# Shaping a Nanobody Against D-alanine--poly(phosphoribitol) Ligase Subunit 2

Target, from Planctomycetia: MMIDSEPLPKLIKFIQNELMGNSSVTISQDDDLLGGGHIDSMGIMRLIAYLESEFGISVPPEDVTIENFESPRTIATYVQTALNQRS

Starting nanobody (VHH): QLQLVESGGGLVQAGGSLRLSCTASGFAFYMGWFRQGPGKEREFVASINTLLGTTNYADSVKGRFTISRDNAKNTLYLQMNSLKSEDTAVYYCAASSSFYTPNVYDPSAWNYWGKGTRVTVSS

Predicted starting complex, target first:
Amino acid sequence: MMIDSEPLPKLIKFIQNELMGNSSVTISQDDDLLGGGHIDSMGIMRLIAYLESEFGISVPPEDVTIENFESPRTIATYVQTALNQRS
Amino acid sequence: QLQLVESGGGLVQAGGSLRLSCTASGFAFYMGWFRQGPGKEREFVASINTLLGTTNYADSVKGRFTISRDNAKNTLYLQMNSLKSEDTAVYYCAASSSFYTPNVYDPSAWNYWGKGTRVTVSS
Repeated sequence: MMIDSEPLPKLIKFIQNELMGNSSVTISQDDDLLGGGHIDSMGIMRLIAYLESEFGISVPPEDVTIENFESPRTIATYVQTALNQRS
Repeated sequence: QLQLVESGGGLVQAGGSLRLSCTASGFAFYMGWFRQGPGKEREFVASINTLLGTTNYADSVKGRFTISRDNAKNTLYLQMNSLKSEDTAVYYCAASSSFYTPNVYDPSAWNYWGKGTRVTVSS
């Protein structure tokens, strides 16, 4: 199985620039996005829309969980799993 | 693993008030209170959406109980006023890890549970 490393860098850039308000805020792949209070419900909805549009995946409501969405790393893993299941 | 620790239970006379607290070790999309009275099944009391602040209450407690949350401390509260003997129960803090929690009244919709705190209302 070939692993596409593109989701994680794109995710970090999107979160920093679009959800956190500007590029002066830096995050790492293991930062706790939900527990830090940095993302509200609108931010989560925008993130889901971005994932579906950018990666061509479907994010069903039952998949929007803390386990899948707590950090850029877990979101990237979720995206890669979803990409793999499309084929 | 999200851990939930309740406190504030005790003995109180009917008509009295009590405030329960629940400290969470991390983020949850929903938090709420359930209770289990003697010989009864666990039943929904109140819930709060942690991002929107919207609340839901069981009909039996509306107007008497208030759920609230201190976002900075990850602490959930249940203010219980005008207590009745039928409010006697073990009160459980619960949390949901799902952004979309379709049925907050159903205990099976909640992923994390505290060990409970006992509330006894004497007449």

The site on this ligase subunit is largely hydrophobic, combining helix residues L34, G35, S41, I44, M45, I48, P61, I66 and E67 with loop residues I39, D40, V64 and T65. At the start, binder F27, F29, F99 and Y100 lie against it, and binder L51 meets target S41. Binder S97 and F99 form backbone hydrogen bonds with target I66 and V64, respectively.

All structures and binding effects here are computed predictions, not experimental measurements. Numbering is sequential along each chain rather than by an antibody scheme. Each trial modifies the parent sequence, meaning the best design so far.

## Trial 1

Q: What does Y100F do to the binder?

A: Predicted affinity rises, and the replacement is kept. Y100 rests on target P61 and V64, while F100 also reaches M45 and I48. Losing the hydroxyl probably lets the ring settle into this nonpolar patch. Binder L52 also gains contact with target S41.

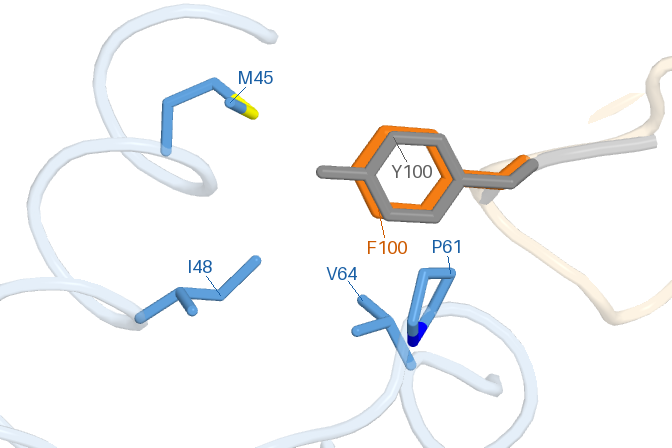
Y100F beside target M45, I48, P61 and V64, with the old side chain gray, the new one orange and target residues blue. In every panel, a dashed line is a polar contact in that particular model; the text counts only contacts that most of the models share.

## Trial 2

Q: How does Y30R fare?

A: The modelled interaction gets weaker, so Y30 stays. Neither side chain touches the target consistently, leaving the loss unexplained by contacts.

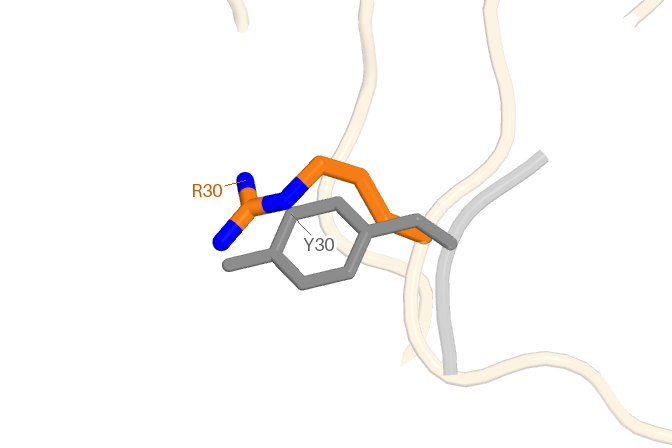
Y30R, with no target residue near enough to draw.

## Trial 3

Q: What follows from L51I + F100Y?

A: Predicted affinity falls sharply, and both are discarded. Binder L51 meets target S41 in the parent sequence, but the variant cannot be placed reliably. Because F100Y merely restores the starting residue, suspicion falls on I51, whose branch near the backbone may fit poorly.

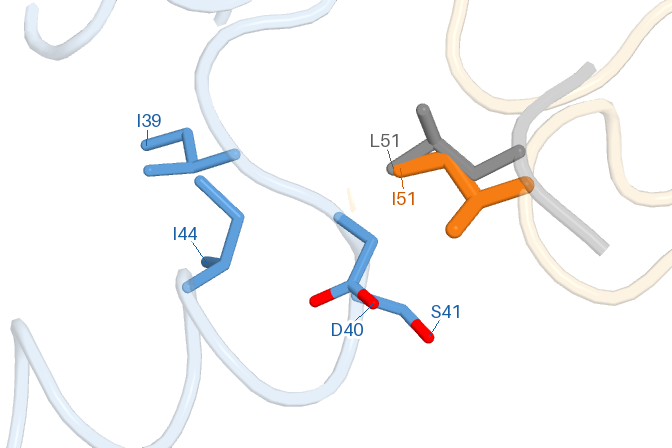
L51I near target I39, D40, S41 and I44.

## Trial 4

Q: What happens with S97Y?

A: The binder is far less likely to bind, by the model, and S97 stays. Serine sits against target I66, backbone bonded to backbone, whereas the tyrosine variant has no dependable binding position. The ring may be too bulky for such a close approach.

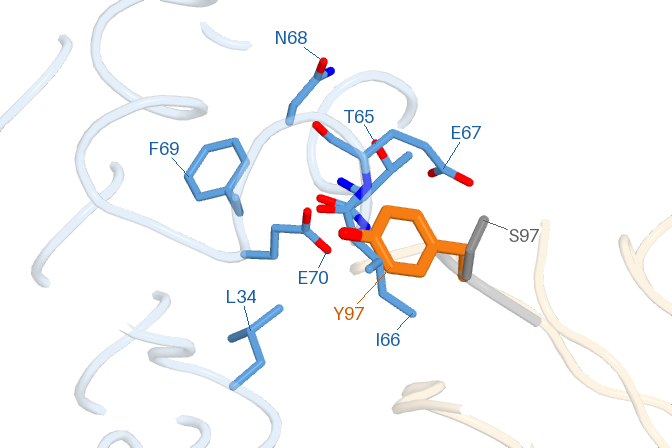
S97Y laid onto the earlier design's pose, near target L34, T65, I66 and E67.

## Trial 5

Q: How does F29L + L51S compare?

A: The predicted effect is strongly negative, and the pair is dropped. Binder F29 normally nestles among target L34, I44, T65 and I66, with binder L51 on target S41. Shrinking both leaves no convincing complex, plausibly through lost hydrophobic surface, though either could be responsible.

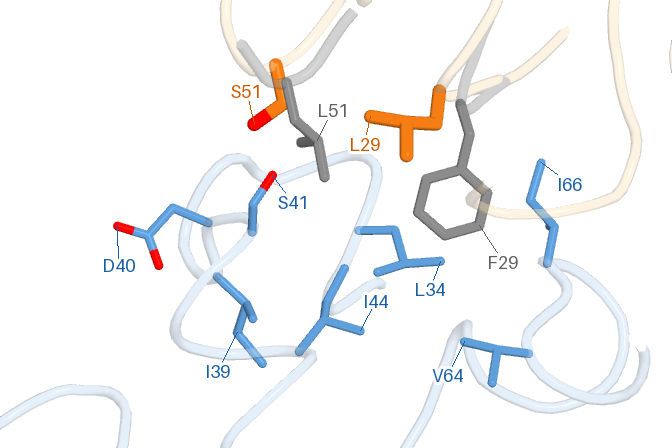
F29L + L51S laid onto the earlier design's pose, near target L34, S41, I44 and I66.

## Trial 6

Q: What is the effect of S98R?

A: It is predicted to be helpful and joins the parent sequence. Serine and arginine both only graze target V64 and T65, so their contacts do not explain the gain. Neighbouring binder S97 now shows a hydrogen bond to target E67, perhaps reflecting a small loop adjustment.

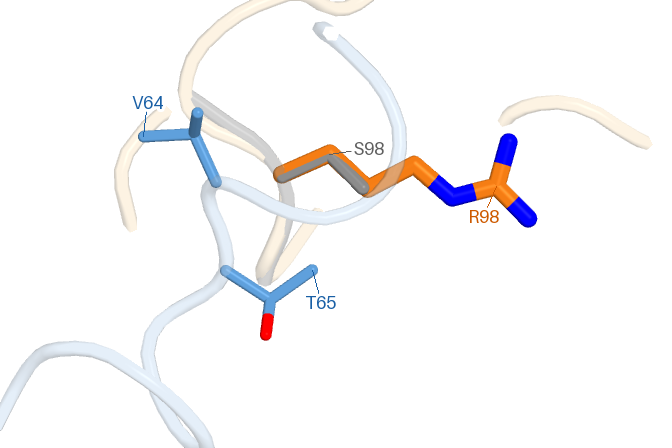
S98R beside target V64 and T65.

## Trial 7

Q: What does S97N + Y105A do?

A: Predicted affinity is about unchanged, and neither is adopted. N97 preserves serine's backbone bond and packing with target I66 but lacks its hydrogen bond to E67. Binder position 105 has no lasting target contact before or after.

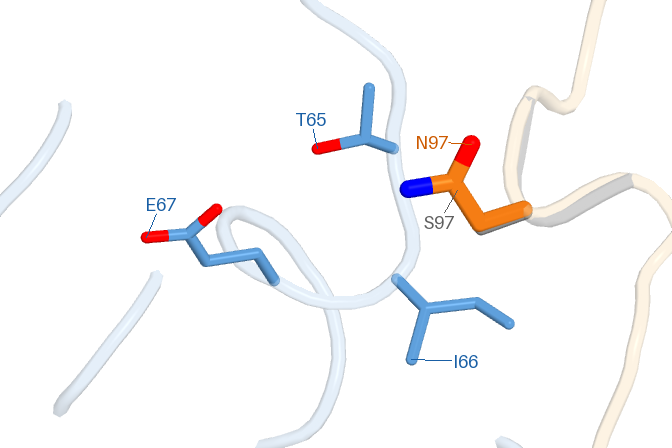
S97N near target T65, I66 and E67.

## Trial 8

Q: And what about S97N alone?

A: Predicted affinity falls, so the parent sequence stands. N97 retains serine's interactions with target I66 and E67, so contacts offer no explanation. Comparison with trial 7 suggests that Y105A offsets a cost of asparagine there.

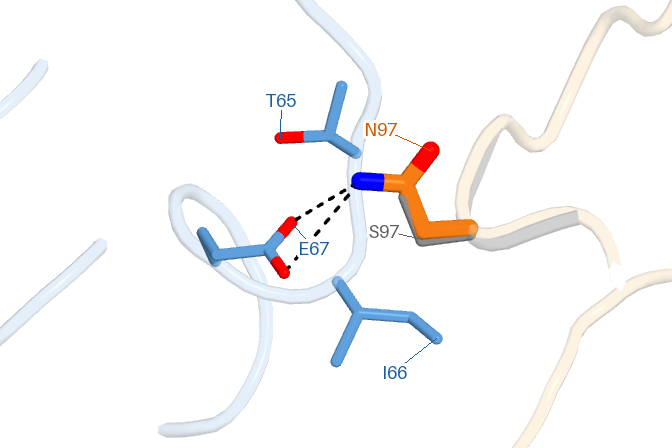
S97N alongside target T65, I66 and E67.

## Trial 9

Q: How does the binder respond to F27Y + F100I?

A: The modelled interaction gets much weaker, and both are rejected. Y27 still covers target L34, G35 and I66, but I100 loses the hold F100 has on target M45, I48, P61 and V64. Isoleucine's shorter reach is the likelier cause, although a cost from Y27 cannot be excluded.

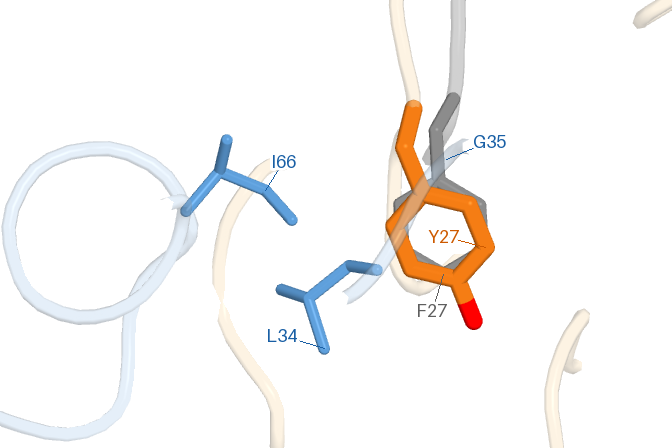
F27Y beside target L34, G35 and I66.

## Trial 10

Q: What comes of F27V + F99I?

A: The pair is predicted to be very harmful and is set aside. In the parent sequence, F27 covers target L34, G35 and I66, while F99 lies on target S41, I44, M45 and V64. The variant finds no reliable placement, perhaps because smaller, branched side chains cannot fill the space these rings occupy.

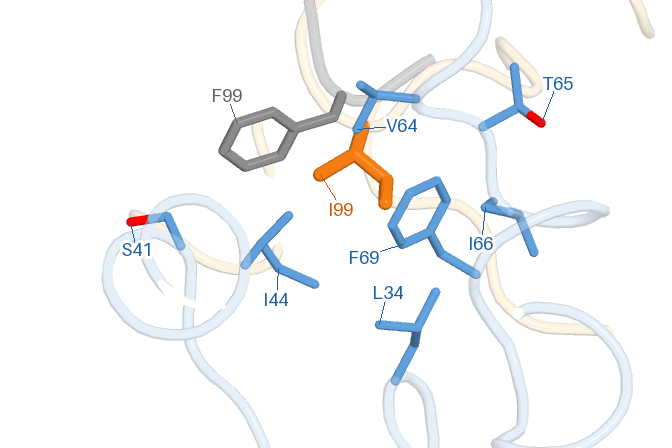
F99I among target L34, S41, I44, V64 and I66.

## Trial 11

Q: What happens with F29W + Y112N?

A: Predicted affinity falls steeply, and neither is kept. Binder F29 fits between target L34, I44, T65 and I66, and binder Y112 hydrogen-bonds to target E67, but the variant's arrangement is uncertain. Tryptophan may overfill the space, or asparagine may fall short of the glutamate.

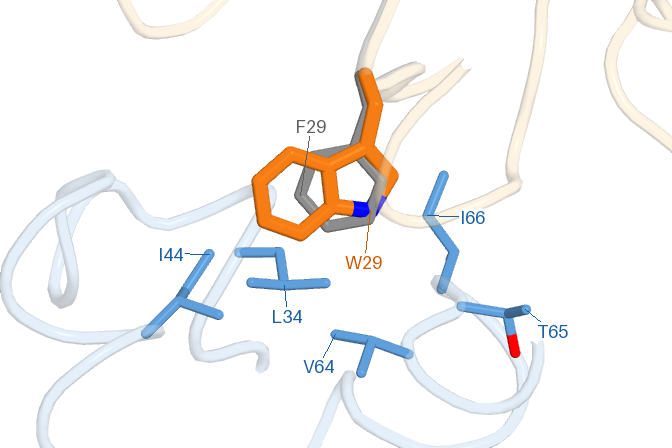
F29W laid onto the earlier design's pose, near target L34, I44, V64, T65 and I66.

## Trial 12

Q: How does F29M + S97Y fare?

A: By the model, this variant is much less likely to bind, so it is dropped. Both original residues touch target I66, and no trustworthy complex emerges without them. S97Y alone does similar damage in trial 4, so little can be concluded about methionine.

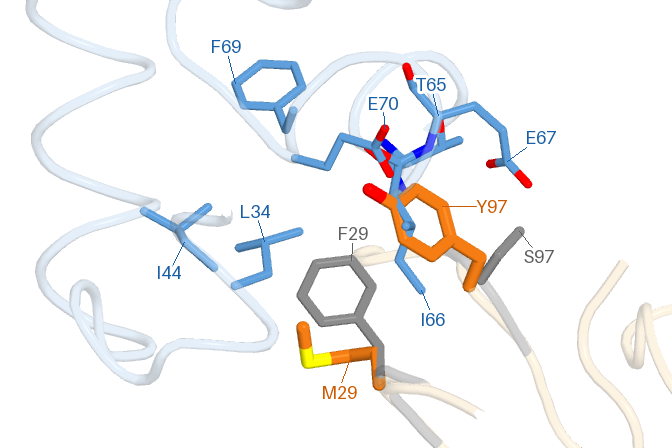
F29M + S97Y laid onto the earlier design's pose, near target L34, I44, I66 and E67.

## Trial 13

Q: What does F100T do?

A: The predicted effect is strongly negative, and F100 remains. Its ring spans target M45, I48, P61 and V64, whereas the threonine variant has no well-defined position. A small polar side chain probably cannot cover that greasy patch.

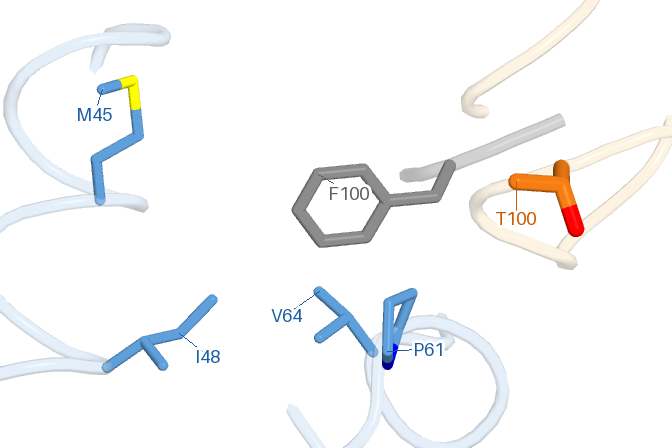
F100T beside target M45, I48, P61 and V64.

## Trial 14

Q: What follows from L52S + T101V?

A: The modelled interaction gets stronger, and both are carried forward. Binder L52 leans on target S41, while S52 only brushes it. Binder position 101 makes no persistent target contact either way. These contacts neither explain the gain nor show which replacement supplies it.

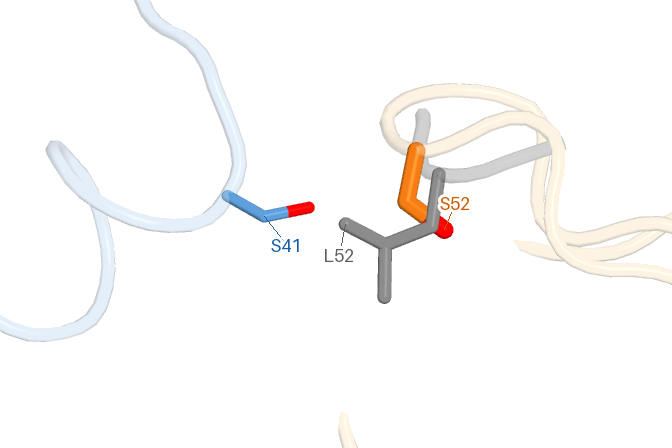
L52S next to target S41.

## Trial 15

Q: How does S97N + Y112R compare?

A: The predicted effect is positive, and both enter the parent sequence. N97 keeps the hydrogen bonds to target I66 and E67 and adds packing against E67. R112 gives up tyrosine's bond to that glutamate and has no regular target contact. Since S97N alone is unfavorable in trial 8, the gain seems to depend on R112 or on the replacements from trial 14.

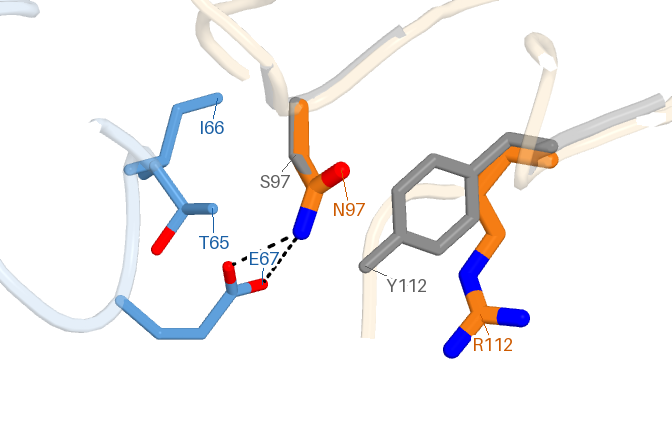
S97N + Y112R near target T65, I66 and E67.

## Trial 16

Q: What is the effect of A28V + N97I?

A: Predicted affinity falls a long way, and the pair is discarded. Binder A28 skims target I66 and binder N97 bonds to target I66 and E67, but the variant cannot be positioned with confidence. Branched side chains may crowd this region, and isoleucine's cannot form hydrogen bonds.

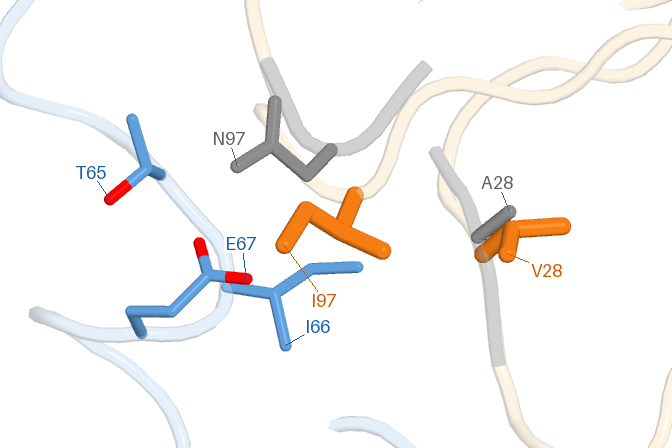
A28V + N97I laid onto the earlier design's pose, near target T65, I66 and E67.

## The resulting design

The best design, from trial 15, carries L52S + S97N + S98R + Y100F + T101V + Y112R. It is far more likely to bind than the start, by the model, and its interface is predicted with confidence.

Final nanobody: QLQLVESGGGLVQAGGSLRLSCTASGFAFYMGWFRQGPGKEREFVASINTLSGTTNYADSVKGRFTISRDNAKNTLYLQMNSLKSEDTAVYYCAASNRFFVPNVYDPSAWNRWGKGTRVTVSS

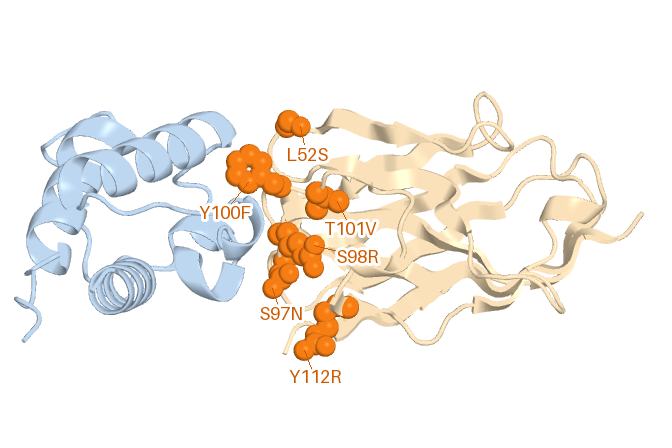
The final complex, with the target pale blue, the binder pale orange and side chains that differ from the start as orange spheres.

## What this target wants

The predictions favor phenylalanines across the hydrophobic site: binder F27 and F29 around target L34 and I66, F99 over target I44, M45 and V64, and F100 on target M45, I48, P61 and V64. The evidence is clearest at position 100, where phenylalanine outperforms tyrosine and threonine. The other rings are tested only in paired replacements.

They also favor leucine at binder position 51, against target S41, and backbone hydrogen bonds from binder positions 97 and 99 to target I66 and V64. Position 97 suits a small polar residue, serine or, depending on context, asparagine. Arginine is preferred to serine at 98 despite little contact.

The predictions argue against shrinking the aromatic anchors, making position 100 more polar, or placing a bulky side chain at 97.